# Side-chain edits in a minibinder against a cold-shock protein

The target is a cold-shock protein from Acetobacteraceae, possibly one domain of a longer chain. Its site is a β-sheet face rich in aromatic residues, bordered by loops and an N-terminal stretch rich in arginine and glycine.

Target sequence: PPRRDFGGGGFGDRPPRRDFDRDAGGPTYALNGTVKWFDQVRGFGFVTPDDGGQDVFLHSSVLHRAGRQDLQQGEKVSLEVRDGQRGRQAVVLK

Starting sequence of the 94-residue helical binder: SSSEELRRSRRLIRYMIEALEELEERLGPKSREIVRKYIRKARKMRNEPVTLIDIYFMIGLFVTELAKVEGISDREAMRRFQELMERYERRLRQ

Computed backbone of the complex, before any changes:
Amino acid sequence: PPRRDFGGGGFGDRPPRRDFDRDAGGPTYALNGTVKWFDQVRGFGFVTPDDGGQDVFLHSSVLHRAGRQDLQQGEKVSLEVRDGQRGRQAVVLK
Amino acid sequence: SSSEELRRSRRLIRYMIEALEELEERLGPKSREIVRKYIRKARKMRNEPVTLIDIYFMIGLFVTELAKVEGISDREAMRRFQELMERYERRLRQ
């Protein structure tokens, strides 16, 4: 499950940009925050935003595009995020 | 690949619900209230065309809320819930 690209069935180097593409997911905005936690096995985690709003969901595909495989609790990060149906979701990790 | 993704999503939701129902039986009143909320959300998702990312998003929200009430770290809550889900995955994979 942490492999959003899905190993056997959907694992491609650059899959079509479905729910992570900025154009497909609507406008994005910059946000700084602190990593709350990241589960490397399942490939997701959350960031506590500096602005005090809702925590930001972060999928491993975003990390992989930035050349990362993991994040540490308490690490400061700069993101581009978008508002989604279930909450704020990271689109880019700088 | 689309129907394979849908089958994976349905299995993952099933494992999540089984794990949540076990926790509902084991945890105290404040935690049980949170668990019941997420059981309702997960059951609703079974009737929707949701992605694996949608499900992981909801799992993350759940473990974050549960960790606060249980007085444990988000990582520990995620690890415990992941272990529980994996037990159900092994049982139901047959």

All structures and outcomes here are computed, with no assay behind them. Each candidate is compared with the parent sequence, the best design up to that point. Edits always refer to the binder.

## Helices 3 and 4 at the aromatic face

The predicted binding call for F57Q with Q82F is a gain. In helix 3, binder F57 packs against target F46, F57, R86 and G87. Glutamine keeps the F57 and R86 contacts and adds hydrogen bonds to target Q89 and the R88 backbone. In helix 4, the new phenylalanine extends a contact with target R42 to F6 and F44. The pose shifts, and helix 1 engages target D5. Both edits are carried forward, and neither can be credited alone.

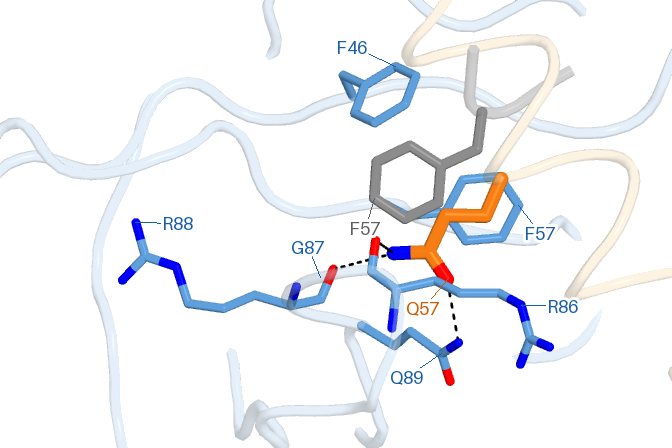
F57Q, with the old side chain in gray, the new one in orange, and target residues including F46, F57, R88 and Q89 in blue. Only one of the repeated predictions is pictured each time, with dashes for its possible hydrogen bonds; only those that persist from model to model count as bonds in the text.

By the model's reckoning, E86M makes a far weaker binder than the parent sequence. The helix 4 glutamate rests against target F6, whereas the methionine candidate has no reliable pose to interpret. An acid may suit the neighborhood of target R4 and R42.

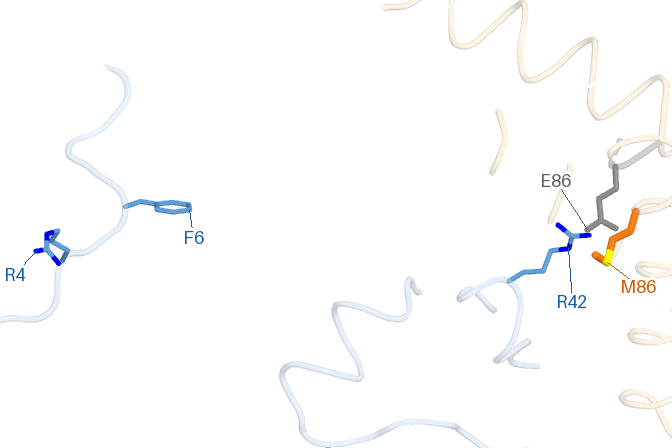
E86M with target R4, F6 and R42.

For Y56L, predicted affinity goes up. The helix 3 tyrosine contacts only target F57, while leucine reaches F11, F44 and F57. Binder L12 and L52 also meet target F11, and binder E86 gains a salt bridge to R42. The smaller, branched side chain probably fits better among these rings. The edit is kept.

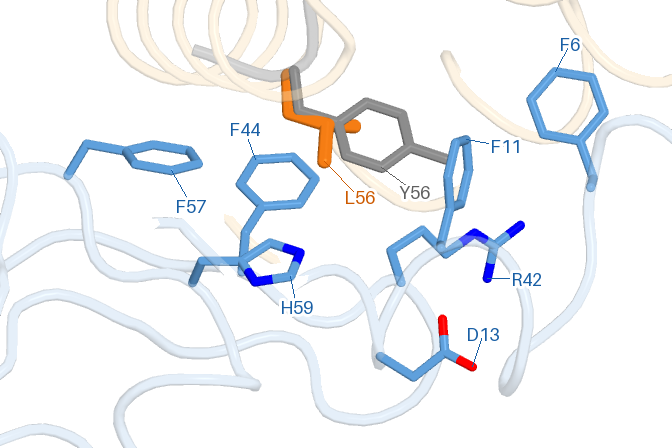
Y56L with target residues including F11, F44 and F57.

The modelled call for E86D is essentially no change. Aspartate retains the target F6 contact and R42 salt bridge and adds a bridge to R4, while binder R8 loses a hydrogen bond to the target D5 backbone. Either acid appears adequate, and the parent sequence stays.

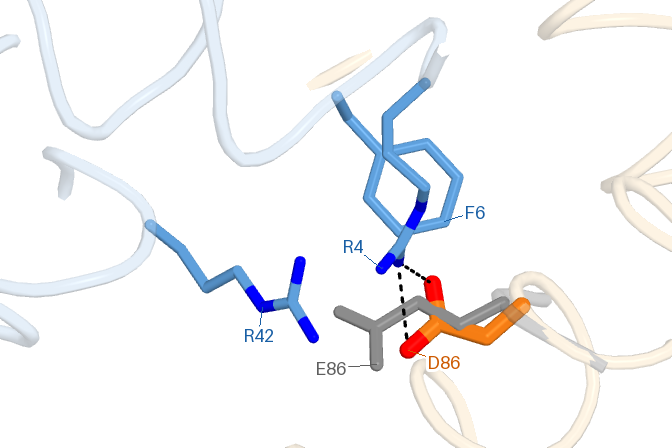
E86D with target R4, F6 and R42.

The model expects Q57N to bind much more weakly than the parent sequence. Glutamine hydrogen-bonds to target Q89 and the backbones of R86 and R88. Asparagine keeps only the R86 bond, and binder D54 loses its salt bridge to that arginine. The same amide, one methylene shorter, apparently cannot span the loop.

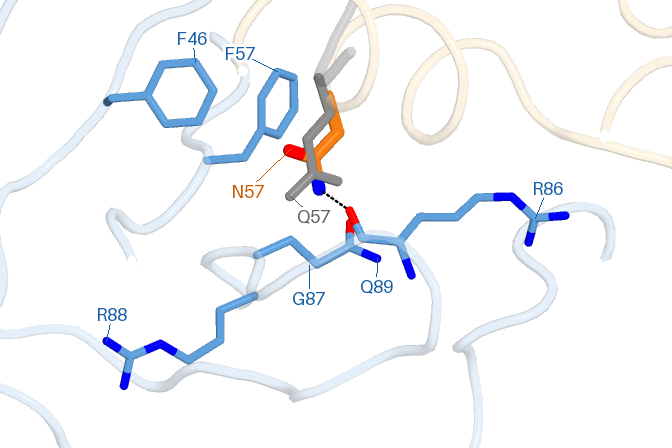
Q57N with target residues including F57, R86, R88 and Q89.

## Helix 2 and the helix 3–4 surface

With K41Y and F82Y together, computed affinity rises. Position 41, in helix 2, has no persistent target contact as either residue. Tyrosine 82 keeps the phenylalanine's contacts with target F6, R42 and F44 but loses F11. Elsewhere, binder M45 and M58 meet target R86 and binder D54 hydrogen-bonds to Q89, while the binder E86 salt bridge to R42 disappears. The benefit may be indirect and cannot be assigned to one edit. Both enter the parent sequence.

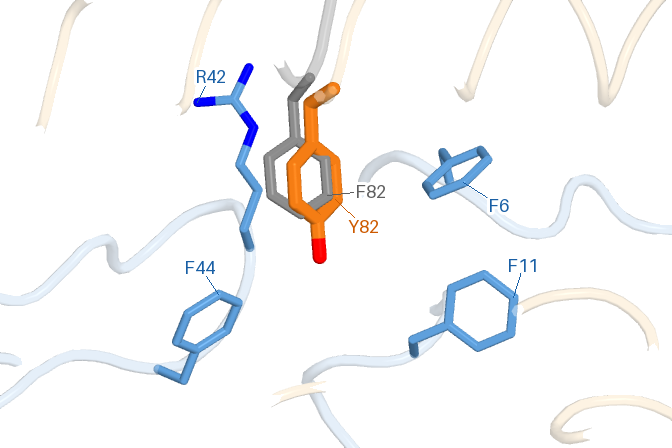
F82Y with target F6, F11, R42 and F44.

On this parent sequence, the predicted call for E86D is again about even. Aspartate trades packing against target F6 for a salt bridge to R42. The pose shifts, and helix 1 loses contacts with target G10, F11 and P16. These changes seem to cancel, and the edit is not kept.

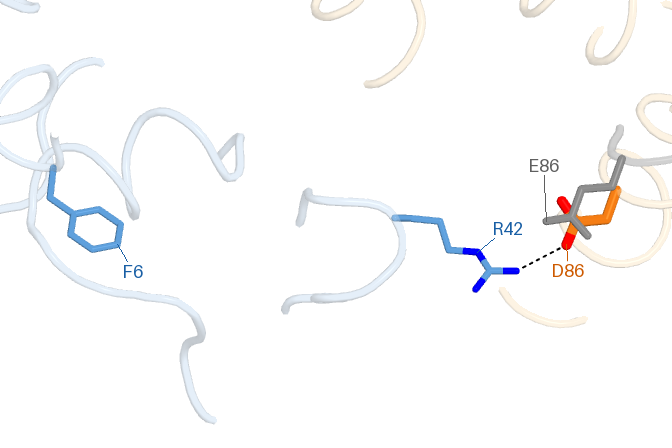
E86D with target F6 and R42.

As modelled, L61K is a far weaker binder. The helix 3 leucine packs against target F46, whereas lysine instead hydrogen-bonds to the R86 backbone. The bond between binder D54 and target Q89 also goes. A charged side chain is probably a poor replacement for nonpolar cover over this ring.

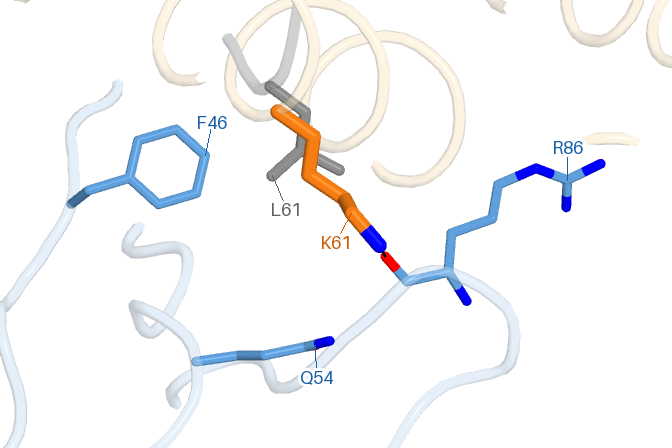
L61K with target F46, Q54 and R86.

For M78N with E86D, predicted affinity falls sharply. In helix 4, methionine spans target W37 and F44. Asparagine keeps W37 and hydrogen-bonds to D39, but loses F44. Aspartate 86 again swaps target F6 for R42, and the pose shifts. Because E86D alone is neutral on the same parent sequence, M78N is the likely cause, suggesting that these rings need a long nonpolar partner.

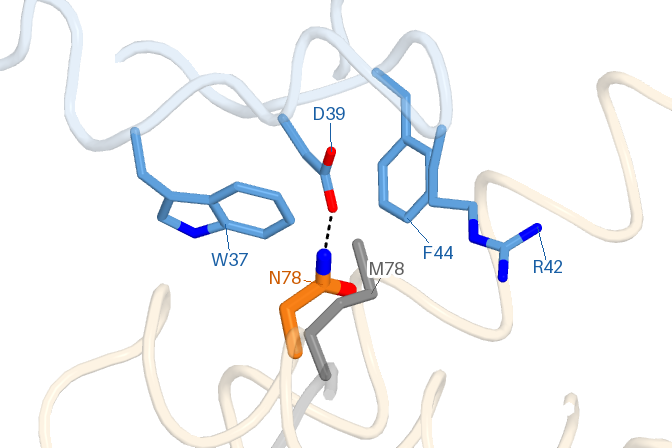
M78N with target W37, D39, R42 and F44.

## The loop before helix 3, and helix 4

The computed binding call for P49E is no appreciable change. Neither residue at this loop position holds a contact with the target, and a new contact between binder Y15 and target F11 brings no evident benefit. Proline stays.

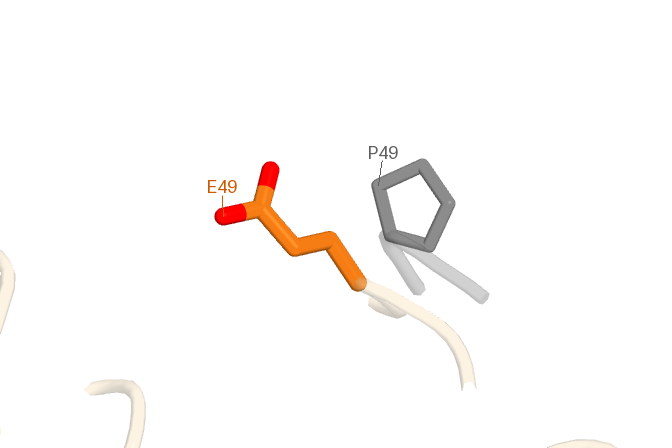
P49E, with no target residue near enough to be drawn.

By the model's estimate, V50I with R75L binds about as well as the parent sequence. In the loop, valine grazes target R86 and isoleucine makes no lasting contact. In helix 4, leucine replaces arginine's marginal contacts with packing against target W37 and D39. Binder V63 and T64 also engage W37, but binder D74 loses its hydrogen bond to it, perhaps offsetting the gains. Neither edit is kept.

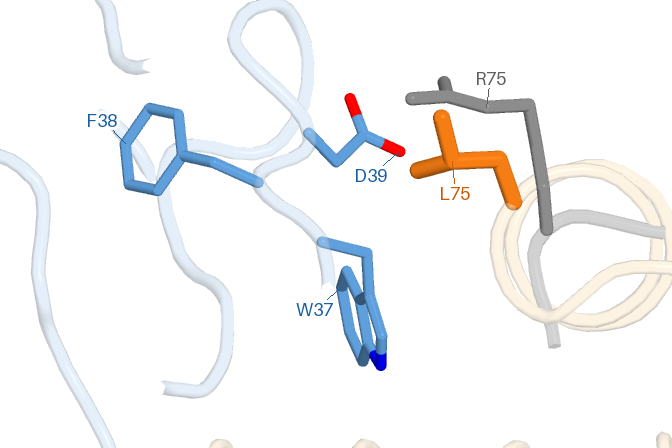
R75L with target W37, F38 and D39.

With T51K and E86L, predicted affinity goes down. The loop threonine packs against target D19, whereas lysine only brushes D21, and neighboring binder L52 and I53 lose target P16 and P15. Leucine 86 keeps target F6 and adds G7 but removes the charge. The loss agrees with a preference for an acid there, although either edit could be responsible.

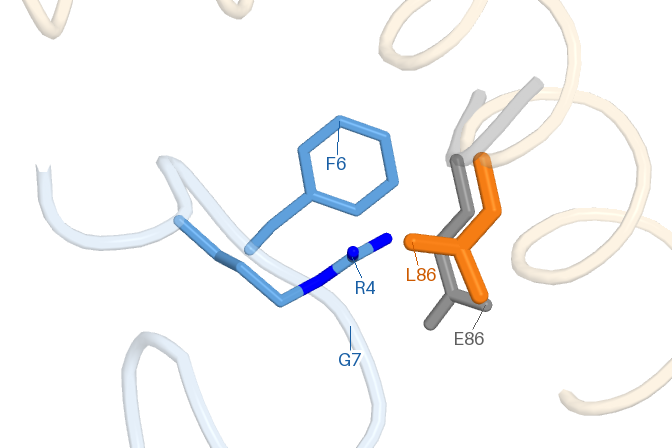
E86L with target R4, F6 and G7.

## Helix 3 and its flanking helices

The predicted call for T64M is a gain. The helix 3 threonine scarcely reaches target K36 and W37, while methionine packs against both and against F46. Its longer, flexible side chain plausibly fills space beside the two rings. The edit is carried forward.

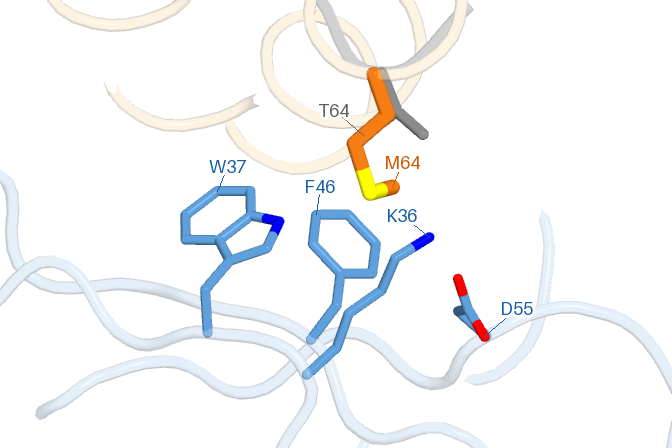
T64M with target K36, W37, F46 and D55.

The model rates R11K with Q57Y a weaker binder than the parent sequence. In helix 1, lysine fails to keep arginine's salt bridge to target D5. Tyrosine 57 packs against target F46, F57 and G87, much like the original phenylalanine, and hydrogen-bonds to Q54, but gives up glutamine's bonds to R86, R88 and Q89. The pose shifts, and binder L12 and Y15 lose target contacts. Either edit may contribute.

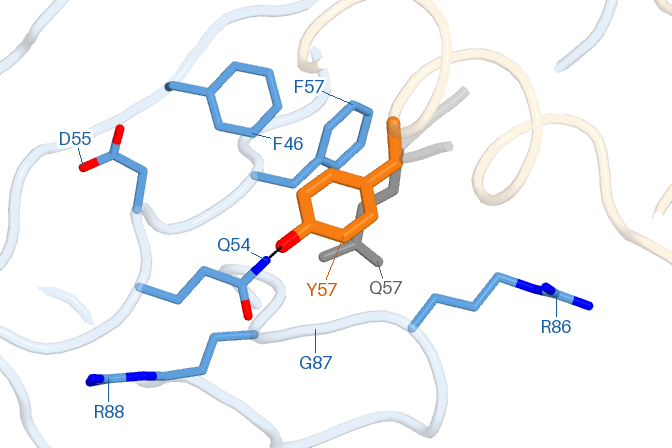
Q57Y with target residues including F46, Q54, F57, R86 and R88.

For G60S with Y82K, computed affinity drops steeply. In the parent sequence, the helix 3 glycine lies just within reach of target F44 and F46, and tyrosine 82 packs against F6 and R42. The candidate yields no dependable pose. Serine might crowd the rings, or lysine might repel target R42, but the two possibilities cannot be separated.

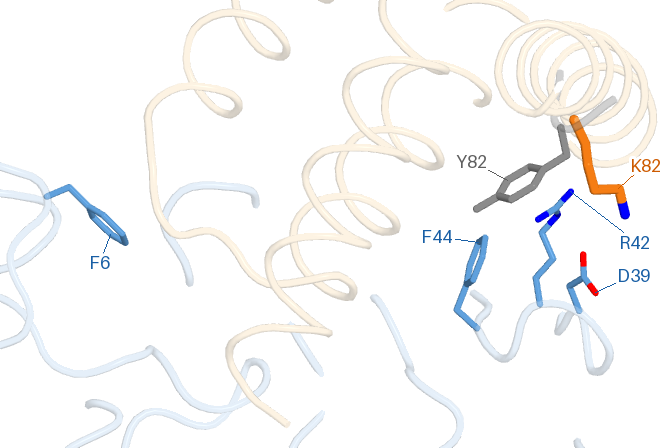
Y82K with target F6, D39, R42 and F44.

The modelled call for R75L alone is about level. Arginine has no persistent target contact here, and leucine packs against target W37 and D39. The added contact does not translate into a predicted benefit, so the edit is not kept.

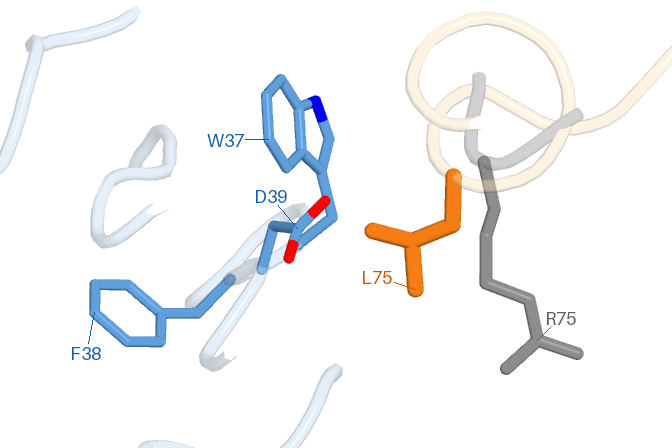
R75L with target W37, F38 and D39.

## What the target asks of a binder

The best design is the T64M candidate, which differs from the start by K41Y, Y56L, F57Q, T64M and Q82Y. It is predicted to bind far better than the starting design, with a confidently modelled interface.

Final sequence: SSSEELRRSRRLIRYMIEALEELEERLGPKSREIVRKYIRYARKMRNEPVTLIDILQMIGLFVMELAKVEGISDREAMRRFYELMERYERRLRQ

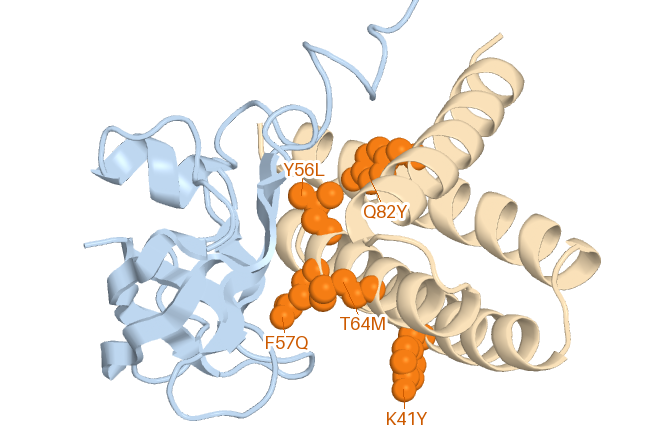
The final complex, with the target in pale blue, the binder in pale orange, and side chains that differ from the start as orange spheres.

The predictions favor aliphatic side chains over the target's aromatic face: binder L56 against F44 and F57, L61 against F46, M64 against W37 and F46, and M78 against W37 and F44. At the edges, they favor glutamine at binder position 57 to reach the target's R86–Q89 loop, and either acid at position 86. The best design also has an aromatic ring at 82 beside target F6 and R42, and R11 paired with target D5, although these are tested only in paired edits.

The predictions argue against charge at binder position 61, a short polar residue at 78, a shorter amide at 57 and, less conclusively, an aromatic residue at 57 or a nonpolar one at 86. The substitutions tried at 49, 50 and 75 make little predicted difference, even when they add contacts.